Researcher: The target is an acyl carrier protein from the Microgenomates group.

Target sequence: MNTLNQLTPQEQRIIEIISSHFGLDKENVTPASDLVDDLNLQPLELVDLTETLNQKLDINLDTAEASQWKTILDIVHSVMENGDPIKIQANQVNE

Starting nanobody, numbered sequentially: QVQLQESGGGLVQAGGSLRLSCAASGNTSSNYARGWYRQAPGKEREFVAAISRHGAKFYADSVKGRFTISRDNAKNTVYLQMNSLKPEDTAVYYCASNHKKYWGQGTQVTVSS

This is the structural model for those sequences.
């Protein structure tokens, strides 16, 4: 029941958006989850996710990056590199 | 329940152009990302280009600047404009939808040197 307690608020917010976008049970989505092998997500399916992340987090991910993602952690790192960590957390608070 | 049909392939000389089309039919009420893959003889299928449901475009490095993907949502059709074609572009080109991973039957593109 506490597997998500060890994630930063920013990481948890990003995983919630990903899980909601694909209709995944967020309890089964971890940073180590393999997009293809564990979640059955292919590069084509990740294209719309980048639009969702950019819109919800007010960032500008390079859509070319989606072809290089292998794990949930890769997506998290891309978001963190392209966003302000305080702004990502504040967006969750200011909703 | 989505059916995808490619057209527009053929034989062209290096430096030439082709435009591929991919028409979708069946249960297309959800608008998903669409894309193109290609497979040369003896090689694995590789990603070429994608377009999101809202029109964001995405290309493999090997085709950037030469290929352009577009979509006409009213016709449920995606296009791949291929310019400055090279012999290494020779392959069967498949269109794909990310909804349930539907694939077309493929269209042959052959670029002669």

Modeller: All structures and outcomes here are computed predictions, untested by experiment.

Researcher: What does H54N do in the nanobody's CDR2?

Modeller: H54 has no dependable contacts, since the starting design cannot be placed reliably on the target. The variant ranks worse and is equally hard to place, so contacts offer no explanation.

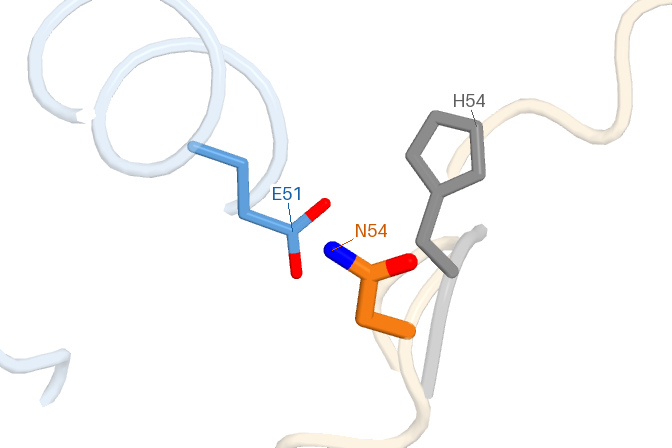
H54N near the target's E51, with the old side chain gray, the new one orange and target residues blue. In every panel, a dashed line is a polar contact in that particular model; a bond that most other predictions lack is treated as absent in the text.

Researcher: And R34S/A50S, in CDR1 and CDR2?

Modeller: Neither original residue has a known partner. The pair underperforms in silico, and the binding mode remains uncertain.

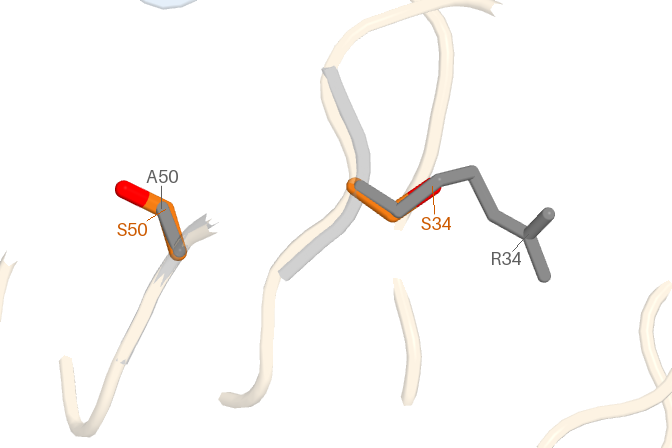
R34S/A50S in overlay, with no target residue close enough to draw.

Researcher: What about Y32E/R34P, both in CDR1?

Modeller: Again there are no trustworthy contacts to start from. Predicted affinity falls, with no settled pose to show why.

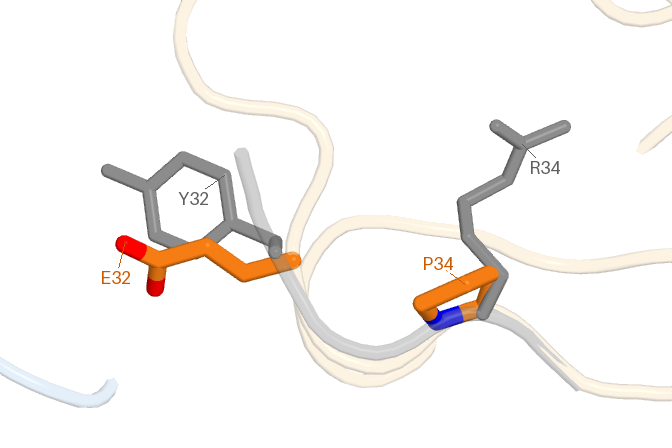
Y32E/R34P in overlay, without nearby target residues.

Researcher: How does N31I/F58L fare?

Modeller: CDR1's N31 and CDR2's F58 also lack defined partners. This variant ranks worse and stays unplaced, so the starting design remains the reference.

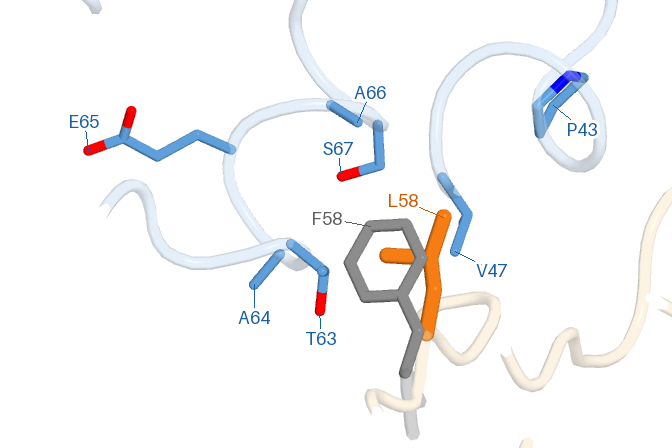
F58L beside the target's P43, V47, T63 and S67.

Researcher: And N98P/H99L, in CDR3?

Modeller: Neither residue has an established contact beforehand. The variant is predicted to bind more tightly and becomes the reference, now with a credible pose. P98 rests against the target's L44 and D48. L99 meets the target's F22 and E45, and its backbone hydrogen-bonds to E45. Proline may stiffen the loop while leucine covers a nonpolar patch, but their contributions cannot be separated.

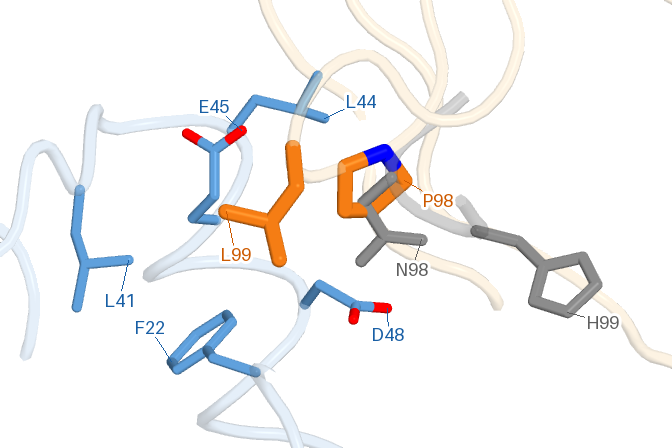
N98P/H99L in overlay, with the target's F22, L44, E45 and D48.

Researcher: From there, what does G35A/I51A do?

Modeller: G35 in CDR1 grazes the target's L44, and I51 in CDR2 grazes its V47. The modelled interaction gets much weaker, and the pose is no longer reliable. Such faint contacts explain little, though an added methyl might crowd L44, or trimming isoleucine might loosen the nanobody's core.

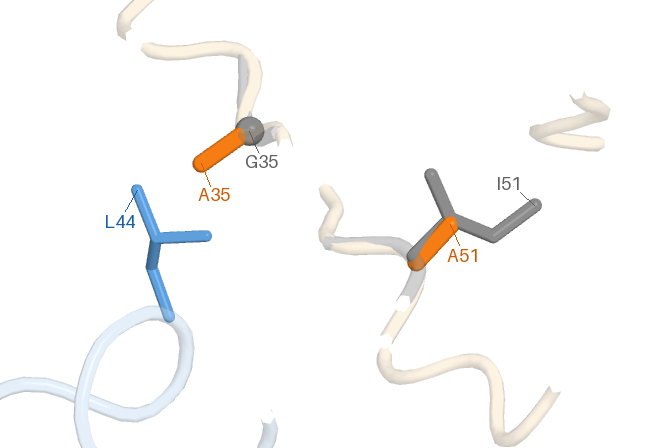
G35A/I51A in overlay, beside the target's L44.

Researcher: What about A50S alone?

Modeller: The nanobody's A50 sits against the target's L44. Predicted affinity falls sharply, and the pose becomes uncertain. Serine adds only a hydroxyl, which suggests that this nonpolar spot cannot accommodate a polar group lacking a hydrogen-bond partner.

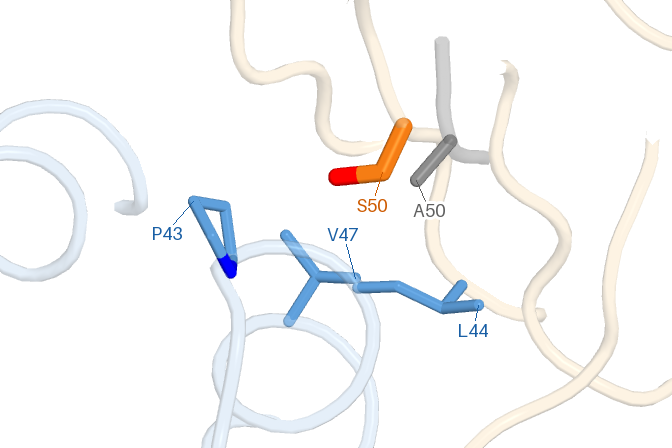
A50S with the target's P43, L44 and V47.

Researcher: And A33Y/A50I?

Modeller: A33 in CDR1 lies against the target's D48, and A50 against its L44. The variant ranks far worse, with no dependable placement. Both alanines may occupy spaces too tight for larger side chains, though either mutation could be responsible.

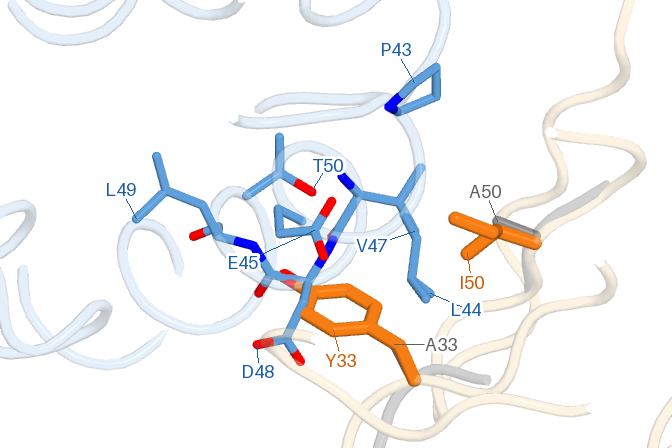
A33Y/A50I in overlay, with target residues including L44, V47 and D48.

Researcher: What happens with A56L, in CDR2?

Modeller: A56 only brushes the target's V47 and T63. The variant is predicted to bind much more tightly and becomes the reference. Leucine reaches the target's T50, E51 and T63, probably filling space that alanine leaves empty and covering the carbon-rich parts of those polar side chains.

The surroundings shift too. The nanobody's A33 backbone and framework Y37 gain hydrogen bonds to the target's D48 and Q42 respectively, and S52 meets the target's V47. R53 loses its salt bridge and backbone hydrogen bond to the target's E51, and P98 leaves the target's D48.

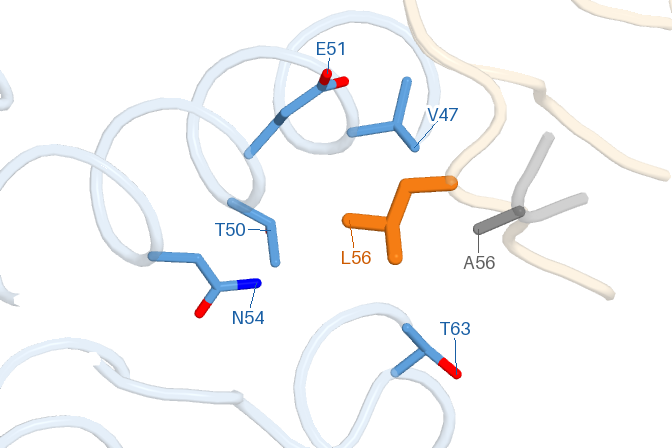
A56L among the target's V47, T50, E51, N54 and T63.

Researcher: How about R53T/L99F?

Modeller: R53 in CDR2 lies against the target's D48, forming a salt bridge and a backbone hydrogen bond. L99 contacts and hydrogen-bonds to the target's E45. Predicted affinity is essentially unchanged, so the reference stays.

T53 keeps the backbone bond and replaces the salt bridge with a hydrogen bond. F99 retains the E45 contacts and reaches the target's F22 and L41, while the nanobody's H54 loses a backbone bond to the target's E51. The salt bridge seems dispensable, unless gains and losses cancel.

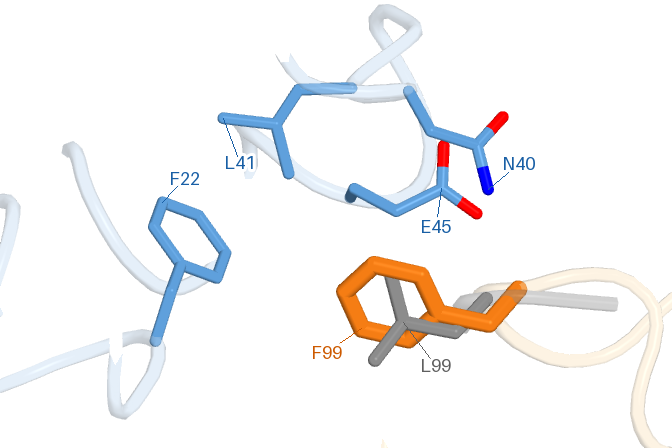
L99F with the target's F22, N40, L41 and E45.

Researcher: And G35L/S52K?

Modeller: G35 skims the target's L44. S52 in CDR2 nestles among the target's V47, D48 and E51, hydrogen-bonding to E51. The variant underperforms badly in silico and cannot be placed with confidence. Lysine complements the nearby acids in charge, but it may be too long, and leucine may not fit where glycine does.

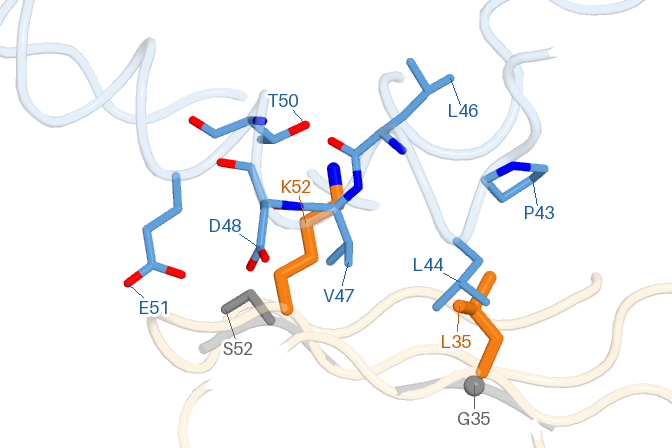
G35L/S52K in overlay, with target residues including L44, V47, D48 and E51.

Researcher: What about Y32L/S52K?

Modeller: Y32 makes only glancing contact with the target's D48, and S52 sits as before. The modelled interaction is far weaker, again without a clear pose. The shared mutation points toward a need for a small residue at 52, although S52K never appears alone.

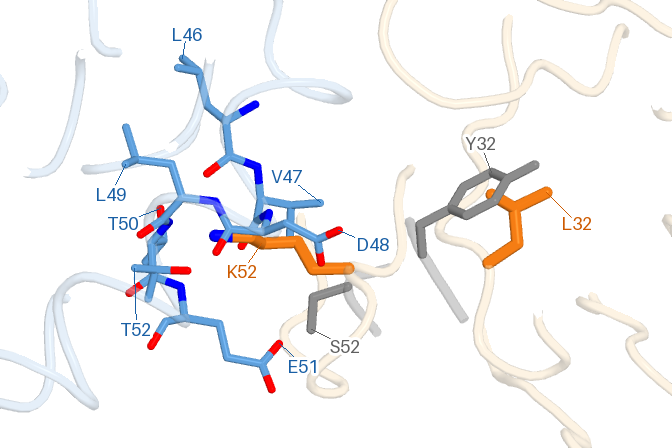
Y32L/S52K in overlay, with target residues including V47, D48 and E51.

Researcher: What does L56Y/S97N do?

Modeller: L56 lies against the target's T50, E51 and T63, while S97 in CDR3 lightly touches its L44 and E45. Predicted affinity drops steeply, and the placement turns unreliable. A rigid ring may overfill the space that suits leucine, or asparagine may disturb CDR3.

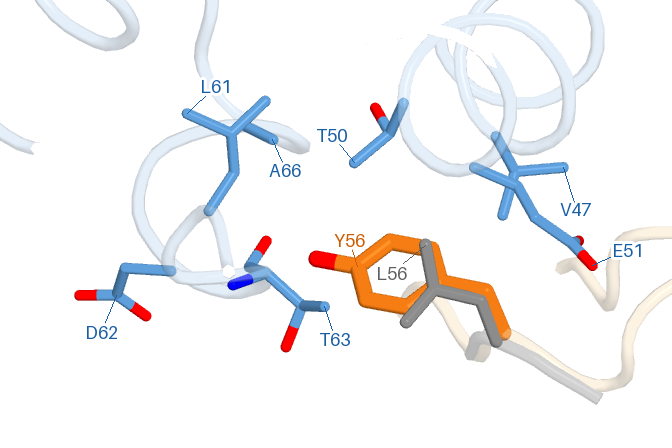
L56Y in overlay, with target residues including T50, E51 and T63.

Researcher: And F58Y/L99H?

Modeller: F58 spans the target's P43, L46, V47, T63, A66 and S67, and L99 has its contacts with the target's E45. The variant ranks far worse. Y58 keeps P43, T63 and S67 but loses the nonpolar L46, V47 and A66. H99 preserves the E45 contacts and touches the target's F22.

The nanobody's K57 gains a backbone bond to the target's T63, while Y37 loses its bond to the target's Q42 and L56 leaves the target's E51. Both mutations add polarity near hydrophobic surface, a plausible cost that cannot be assigned to either alone.

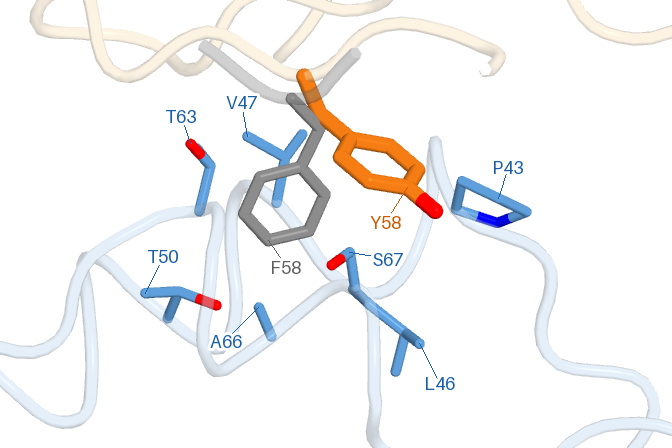
F58Y with target residues including P43, L46, V47 and A66.

Researcher: What about F58L/K100G?

Modeller: F58 covers that same patch, and K100 in CDR3 just grazes the target's E45. This variant outperforms the reference in silico and replaces it. L58 holds the target's P43, V47, T63 and S67, and G100 still grazes E45.

The nanobody's R53 and K57 gain backbone bonds to the target's E51 and T63 respectively, and H54 gains a hydrogen bond to its Q55. The A33 and Y37 hydrogen bonds disappear, as does S52's contact with the target's V47. A smaller hydrophobe may let CDR2 settle differently, or glycine may relax CDR3. F58L also appears in the earlier, worse-ranked N31I/F58L, so any benefit may depend on context.

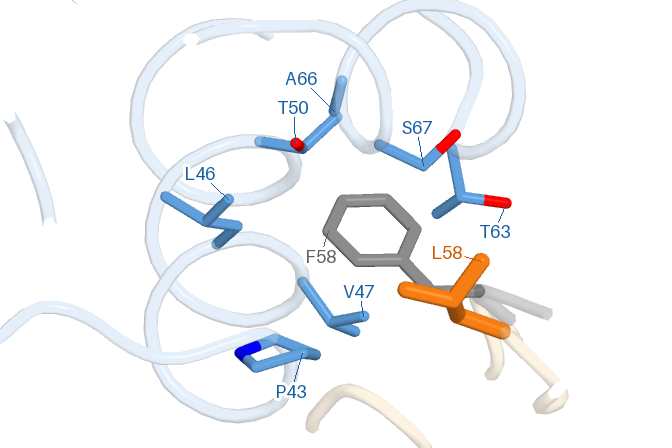
F58L with target residues including P43, V47, T63 and S67.

Researcher: And R34L/K57T?

Modeller: R34 has marginal contact with the target's L44, and K57 bonds to its T63 through the backbone. The variant ranks about the same, so the reference stays. Both contacts persist, consistent with neither side chain doing much at the interface.

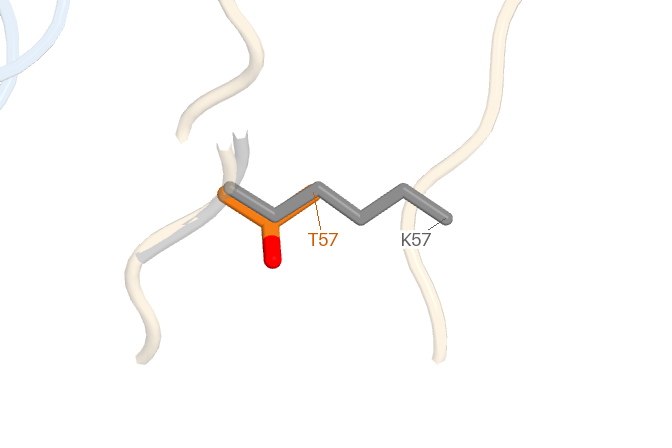
K57T, with no target residue near enough to draw.

Researcher: Which design is best overall?

Modeller: The one carrying A56L/F58L/N98P/H99L/K100G, which ranks far better than the start and has a confidently predicted interface.

Its sequence: QVQLQESGGGLVQAGGSLRLSCAASGNTSSNYARGWYRQAPGKEREFVAAISRHGLKLYADSVKGRFTISRDNAKNTVYLQMNSLKPEDTAVYYCASPLGKYWGQGTQVTVSS

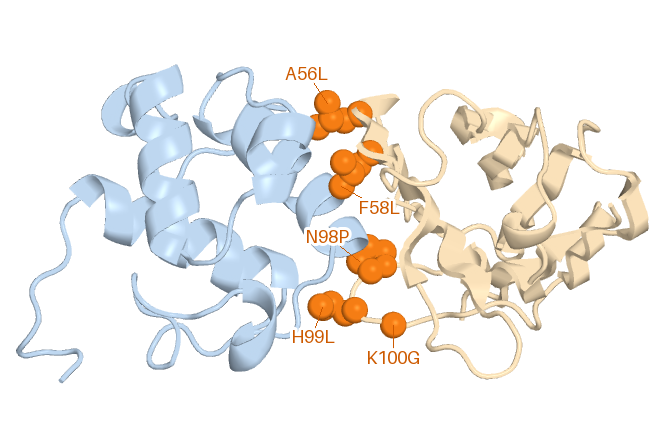
The final complex, with the target pale blue, the nanobody pale orange and mutated side chains as orange spheres.

Researcher: What does this target want from a binder?

Modeller: The predictions favor nonpolar cover for a mostly helical face, with hydrogen bonds to its acidic residues. The nanobody's P98, A50 and framework Y37 surround the target's L44, while L58 and framework F47 meet its P43. Leucine at 56, against the target's T50 and E51, gives the clearest single gain. Position 99 suits leucine, or apparently phenylalanine, beside the target's F22 and E45.

The nanobody's S52, H54 and R53 backbone hydrogen-bond to the target's E51, and the backbones at 57 and 99 bond to its T63 and E45 respectively. Positive charge at 53 and 57 appears optional.

The predictions argue most directly against a polar residue at nanobody position 50. On evidence from paired mutations, they also favor keeping 33, 35, 50 and 52 small, and avoiding tyrosine at 56 or 58 and histidine at 99.